# Mutating a minibinder against a DUF6455 protein

The target was a DUF6455 domain-containing protein from Paracoccaceae.

Target sequence: MKDGNTKPIPAGDIYRHMWLTSSVAKAVGVDLGAARAEGTLAASDYSRMLTNCRNAGCDKSCALWLSQQNGPSSSAPEFCVNGALLTQLKR

Starting minibinder: SESDLRFNARFLRALMEEYPDKFERHADDFYLALSLVEKALENRRGVDLDGYDRRRVVRVMRRMLREYARLFSPEIIREIREIIAAA

In silico complex, binder last:
Amino acid sequence: MKDGNTKPIPAGDIYRHMWLTSSVAKAVGVDLGAARAEGTLAASDYSRMLTNCRNAGCDKSCALWLSQQNGPSSSAPEFCVNGALLTQLKR
Amino acid sequence: SESDLRFNARFLRALMEEYPDKFERHADDFYLALSLVEKALENRRGVDLDGYDRRRVVRVMRRMLREYARLFSPEIIREIREIIAAA
Repeated sequence: MKDGNTKPIPAGDIYRHMWLTSSVAKAVGVDLGAARAEGTLAASDYSRMLTNCRNAGCDKSCALWLSQQNGPSSSAPEFCVNGALLTQLKR
Repeated sequence: SESDLRFNARFLRALMEEYPDKFERHADDFYLALSLVEKALENRRGVDLDGYDRRRVVRVMRRMLREYARLFSPEIIREIREIIAAA
């Protein structure tokens, strides 16, 4: 019997947080797609990154930060709840 | 890549400065389009649309070409067309 919980994510589509999370990672030199494909980022850790991003409610600040980037950044923005994990994945 | 990062920054800036009402009202559609383009660029075999609402994908991606084409490079326009064809 299939689970009947099909409600959309309250803070918008999953794609908003997928793109924002991936874009911040890319800006600091982390390719989340490659990390997932290589096994260096577990599926559960990726799901947690997306949940953290959604629950933080920082999508507008994140979009603004991304719009101001001119090439790679040395660190994620200070408000990014995934900053510590991104630093760990860089190493 | 650096070119991808600069495209993302310029695209978001243009949306926020030139189309703020559209971005505010349709943010999830823009993020759907951006996420699919990014996946297509990462995977040279094309993008996997399993689990997507294909009608929404076609509607959103056609709108990107119709209303926002000047914001995209020729490479990205090609990717958008390929996503539409795959849907």

All structures and binding effects here were predicted by computer, not measured.

## Helix 1 and the target's Ser67 and Pro72

The binder bearing Leu12Tyr was predicted to fall far short of the incumbent, at this point the starting design. Leu12, on the binder's first helix, had nestled against the target's Trp19, Ala63, Leu66 and Ser67. With tyrosine there, the complex could not be modelled reliably, suggesting that this mostly nonpolar pocket had no room for a large ring with a polar tip.

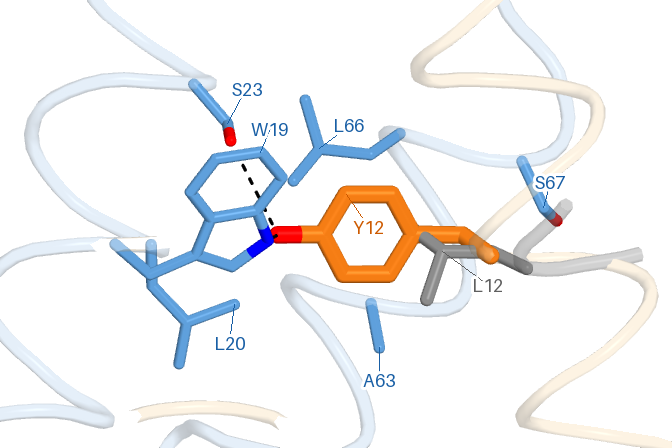
Leu12Tyr near the target's Trp19, Ala63, Leu66 and Ser67, with the old side chain gray, the new one orange and target residues blue. The close-ups each come from a single predicted structure, whose polar contacts are dashed; only those that persist from model to model count as bonds in the text.

Relative to the incumbent, Leu5Glu was predicted to bind worse. Leu5 had rested on the target's Lys26, Ala27, Gly71 and Pro72, whereas glutamate found no lasting partner, even with that lysine nearby. The binder's Glu2 and Ala9 also lost touch with the target's Pro72 and Ser67, so leucine's fit probably steadied this end of the helix.

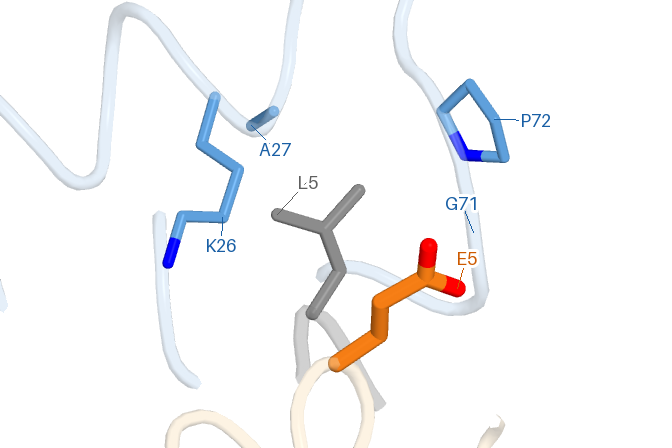
Leu5Glu beside the target's Lys26, Ala27, Gly71 and Pro72.

## Helix 2 around the target's Trp19 and Tyr15

After Leu34Phe, the modelled binder held on about as before. Both side chains lay against the target's Trp19, although the binder's Leu5 lost contact with the target's Lys26 in the variant. The ring seemed an adequate substitute with no advantage, and leucine stayed.

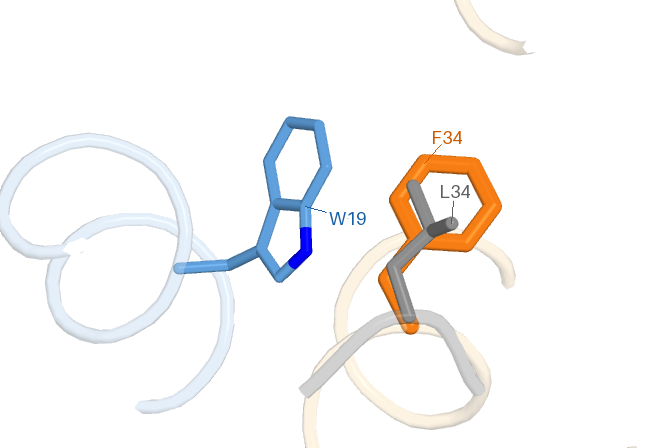
Leu34Phe next to the target's Trp19.

With Leu32Ala, the binder was expected to bind far less tightly. Leu32 had leaned on the target's Tyr15, and the alanine variant had no dependable binding orientation. A lone methyl group was probably too short to cover the tyrosine ring.

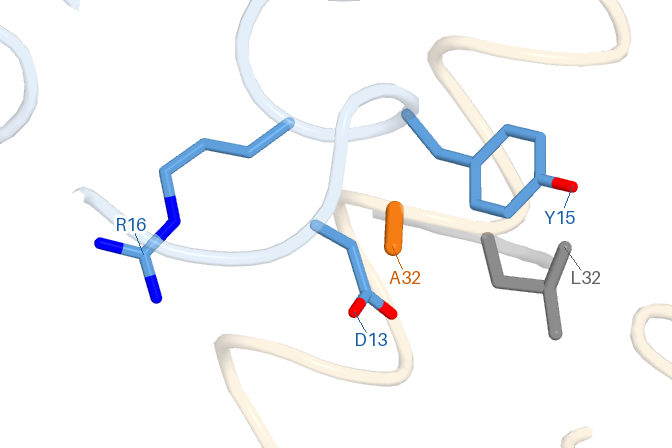
Leu32Ala overlaid on the earlier design's pose, near the target's Asp13, Tyr15 and Arg16.

With Leu34Met applied, predicted binding was sharply reduced. Methionine still touched the target's Trp19, and the binder's Met16 even gained contact with the target's Ser67. The contacts did not explain the drop, though a flexible chain may have filled the space less well than leucine or phenylalanine.

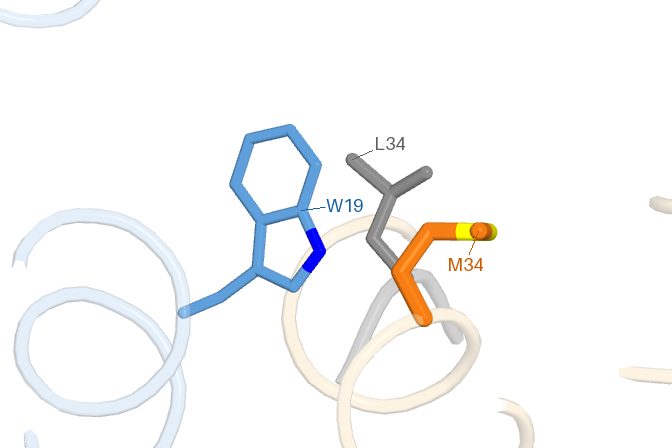
Leu34Met alongside the target's Trp19.

## Polar positions on helices 1 and 2

According to the structural model, Arg13Thr greatly decreased binding. The binder's Arg13 had lain against the target's Ser67 and hydrogen-bonded to its backbone. Threonine left the binder's placement uncertain, perhaps because it lacks arginine's reach and is less at home in a helix.

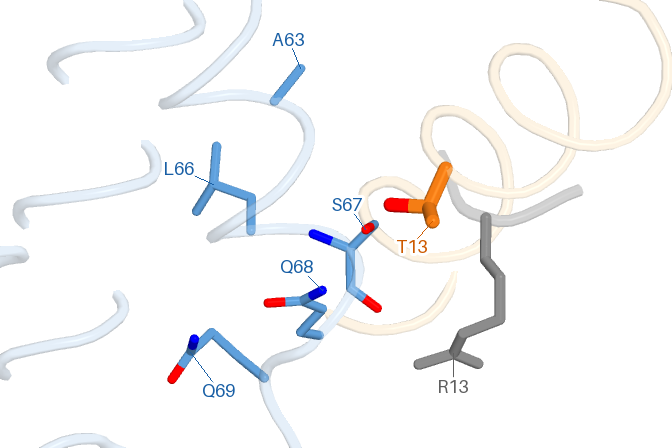
Arg13Thr placed on the earlier design's pose, by the target's Ala63, Leu66, Ser67, Gln68 and Gln69.

The binder bearing Asp21Glu outperformed the incumbent in the predictions and replaced it. Neither residue at this helix 2 position made a steady target contact, and elsewhere the binder's Asp28 merely stopped packing against the target's Gly12. The contacts offered no explanation, but glutamate generally suits helices better than aspartate and may have steadied the binder itself.

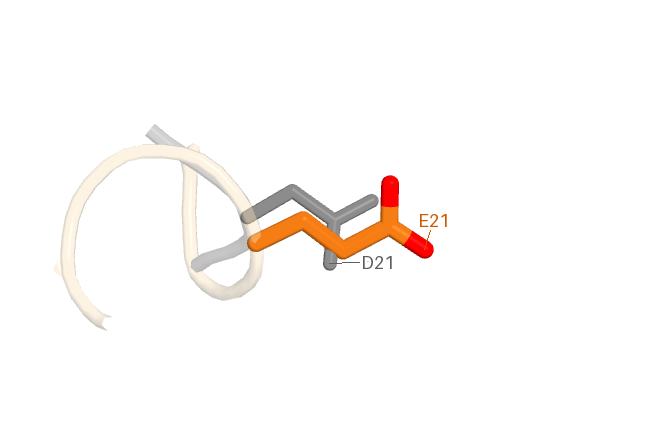
Asp21Glu, with no target residue close enough to be drawn.

Relative to the new incumbent, Asn8Trp was predicted to bind much worse. Asn8, on helix 1, had sat against the target's Trp19, and the variant yielded no trustworthy complex. Two tryptophans can stack well, but here the added bulk probably crowded a closely fitted surface.

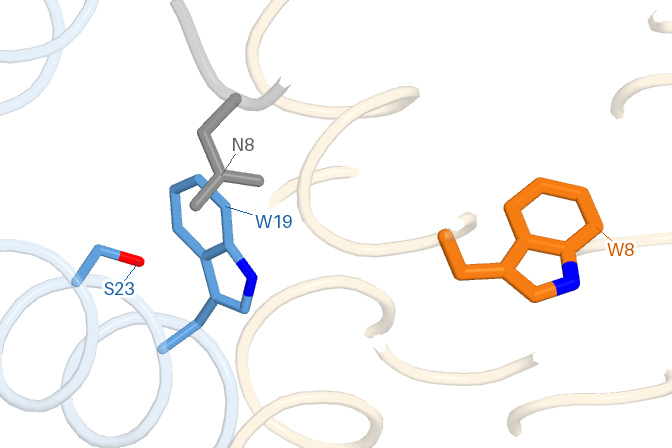
Asn8Trp superimposed on the earlier design's pose, near the target's Trp19 and Ser23.

After Asp28Arg, the binder was computed to bind far more loosely. Asp28, on helix 2, had formed a salt bridge with the target's Arg16 while sitting against the like-charged Asp13. Arginine might have paired with that aspartate, yet no convincing pose emerged. Trading the bridge for a bulky positive group facing Arg16 was the likely cost.

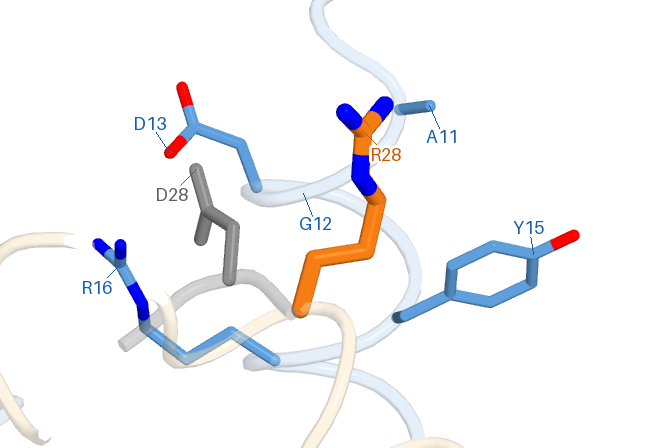
Asp28Arg among the target's Gly12, Asp13, Tyr15 and Arg16.

## The target's aromatic patch and Asn70 loop

With Leu32Met, the binder was expected to bind less tightly. Methionine kept leucine's contact with the target's Tyr15, and the penalty was milder than alanine's had been. Together, these variants suggested that nonpolar bulk mattered here and that leucine's branched shape supplied it best.

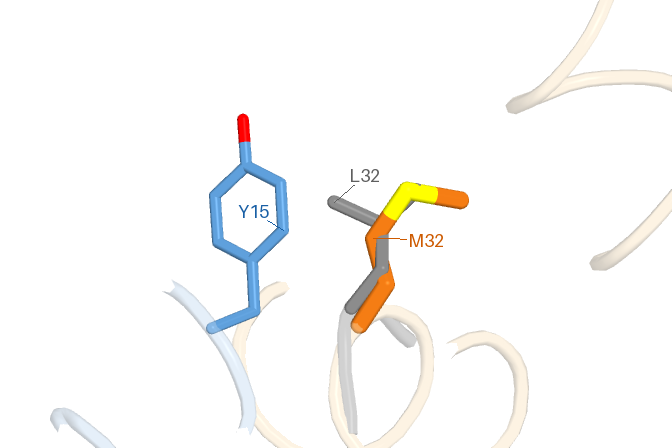
Leu32Met against the target's Tyr15.

With Leu34Ile applied, modelled binding was much reduced. Isoleucine still met the target's Trp19. Elsewhere, the binder's Phe23 and Asp28 gained packing on the target's Ala63 and Gly12, and its Glu38 hydrogen-bonded to Trp19, while its Glu2 left the target's Pro72. These shifts did not account for the loss. Shape might: leucine and phenylalanine both branch at the gamma carbon, whereas isoleucine branches nearer the backbone and methionine not at all.

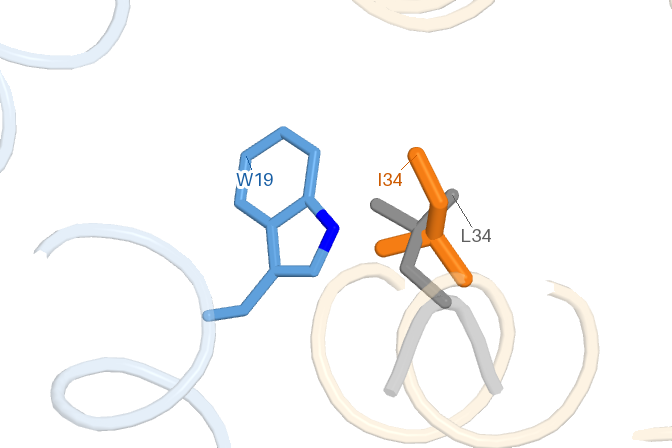
Leu34Ile beside the target's Trp19.

According to the structural model, Arg6Ser decreased binding. Arg6 had reached from helix 1 to touch and hydrogen-bond with the target's loop residue Asn70, and serine was apparently too short to do either. The binder's Ala9 also came away from the target's Ser67, and a new hydrogen bond from the binder's Glu38 to the target's Trp19 did not compensate.

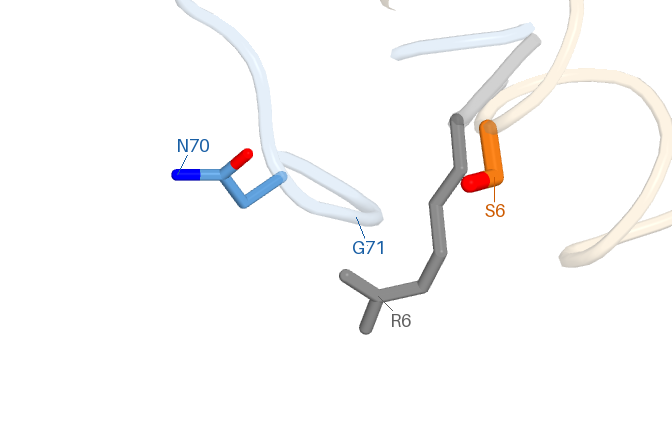
Arg6Ser near the target's Asn70 and Gly71.

The binder bearing Ser35Lys was predicted to outperform the incumbent and took its place, keeping Asp21Glu. Ser35, on helix 2, had only grazed the target's Tyr15 and Trp19. Lysine settled against the target's Tyr15 and Met18, and the binder's Glu38 gained a hydrogen bond to the target's Ser22. The benefit plausibly came from lysine's long hydrocarbon stem, which can cover nonpolar surface while its charged tip stays in water.

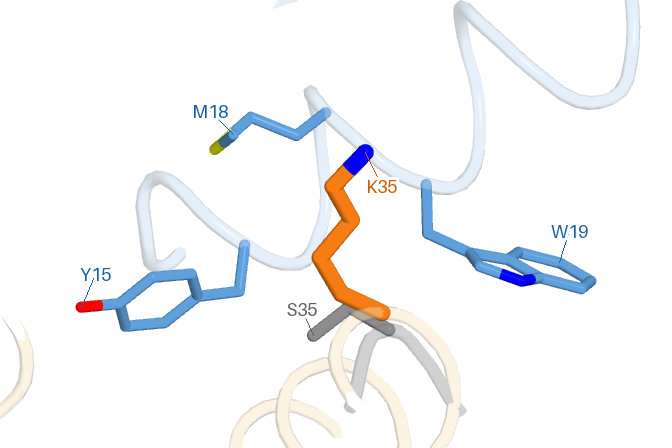
Ser35Lys with the target's Tyr15, Met18 and Trp19.

## The packing around binder positions 5 and 31

Relative to this incumbent, Leu5Phe was predicted to bind far worse. The ring kept leucine's contacts with the target's Ala27 and Gly71 and added Gln69, but gave up Lys26 and Pro72. Farther off, the binder's Met16 and Lys35 lost the target's Ser67 and Tyr15, respectively, and its Arg56 lost a salt bridge to the target's Asp13. The larger side chain may have nudged the whole binder out of position.

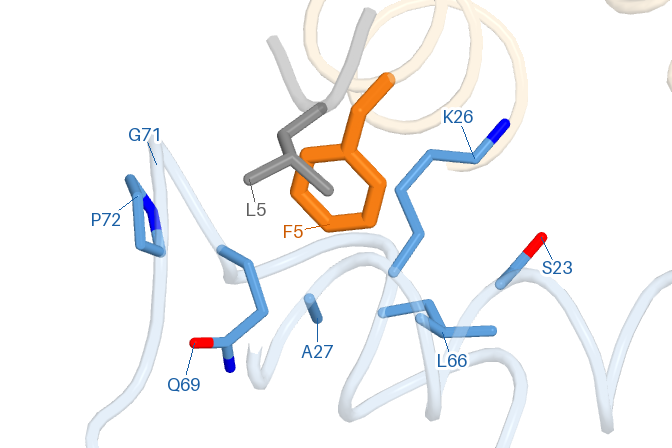
Leu5Phe amid the target's Lys26, Ala27, Gln69, Gly71 and Pro72.

After Tyr31Trp, the modelled binder held on much more loosely. Tyr31, on helix 2, had fitted against the target's Arg16, Trp19 and Leu20. The tryptophan variant could not be placed with confidence, suggesting that the site needed tyrosine's particular size or hydroxyl group, beyond just an aromatic surface.

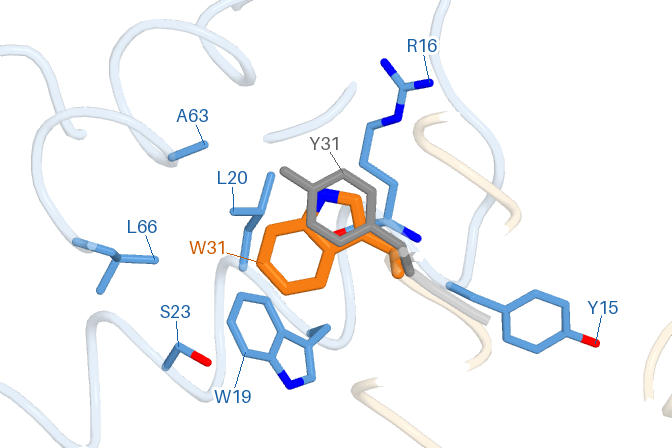
Tyr31Trp laid onto the earlier design's pose, near the target's Arg16, Trp19 and Leu20.

With Leu5Met, the binder was expected to bind far less tightly. Methionine held none of leucine's contacts with the target's Lys26, Ala27, Gly71 and Pro72. The binder's Met16, Lys35 and Glu38 also lost the target's Ser67, Tyr15 and Ser22, respectively. With charged, aromatic and flexible replacements all faring worse, leucine's shape seemed to be what this patch favored.

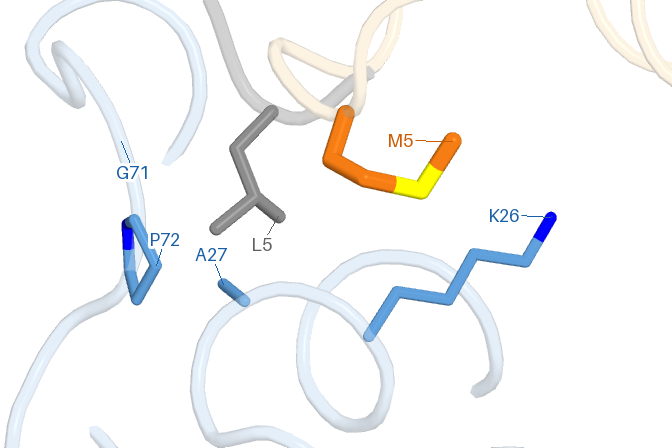
Leu5Met by the target's Lys26, Ala27, Gly71 and Pro72.

With Tyr31Thr applied, predicted binding fell steeply. No reliable complex was found, and threonine was probably too small to span the target's Arg16, Trp19 and Leu20 as tyrosine had. Going smaller was thus no better tolerated than going larger.

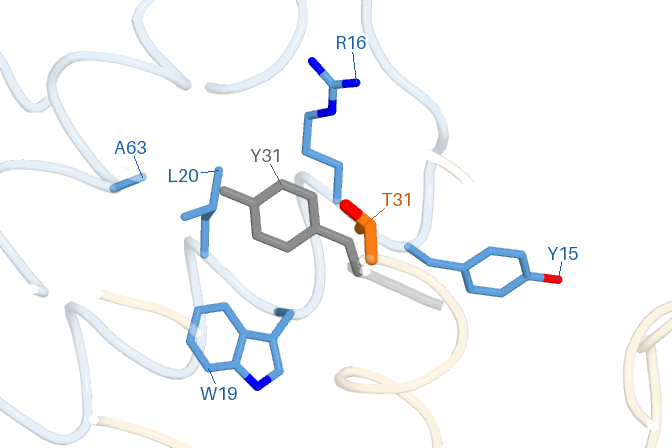
Tyr31Thr set onto the earlier design's pose, near the target's Arg16, Trp19 and Leu20.

## What this target wants from a binder

The best design carried Asp21Glu and Ser35Lys. It had a confidently modelled interface and was predicted to bind far better than the starting design.

Final minibinder: SESDLRFNARFLRALMEEYPEKFERHADDFYLALKLVEKALENRRGVDLDGYDRRRVVRVMRRMLREYARLFSPEIIREIREIIAAA

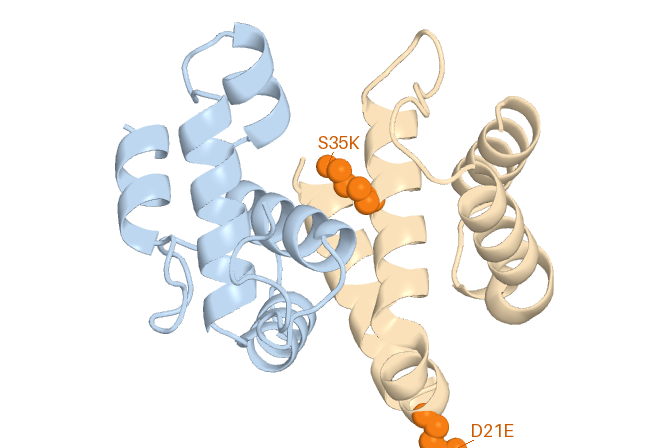
The final complex, with the target pale blue, the binder pale orange and the side chains that differ from the start as orange spheres.

The predictions favored a close fit around the target's Trp19, supplied by the binder's compact Asn8, Leu12, Tyr31 and either leucine or phenylalanine at position 34. On either side, they favored binder leucines at position 5, against the target's Ala27 and Pro72, and at position 32, against its Tyr15. Binder position 35 did better with a long side chain that reached the target's Tyr15 and Met18.

Among the binder's polar residues, the predictions favored Asp28 opposite the target's Arg16, Arg6 reaching the target's Asn70, and glutamate at position 21, away from the interface. Arg13 was also preferred to threonine, although it had no steady target contact in the final model. Salt bridges from the binder's Glu24 to the target's Lys60, Glu38 and Glu42 to Lys26, and Arg56 to Asp13 rounded out the interface, but those positions were never mutated.

The modelled outcomes argued against larger rings at binder positions 5, 8, 12 and 31, shorter side chains at 6, 13, 31 and 32, an acid at 5 and a charge reversal at 28. Even seemingly conservative swaps, from leucine to methionine or isoleucine, were predicted to weaken binding wherever they were tried.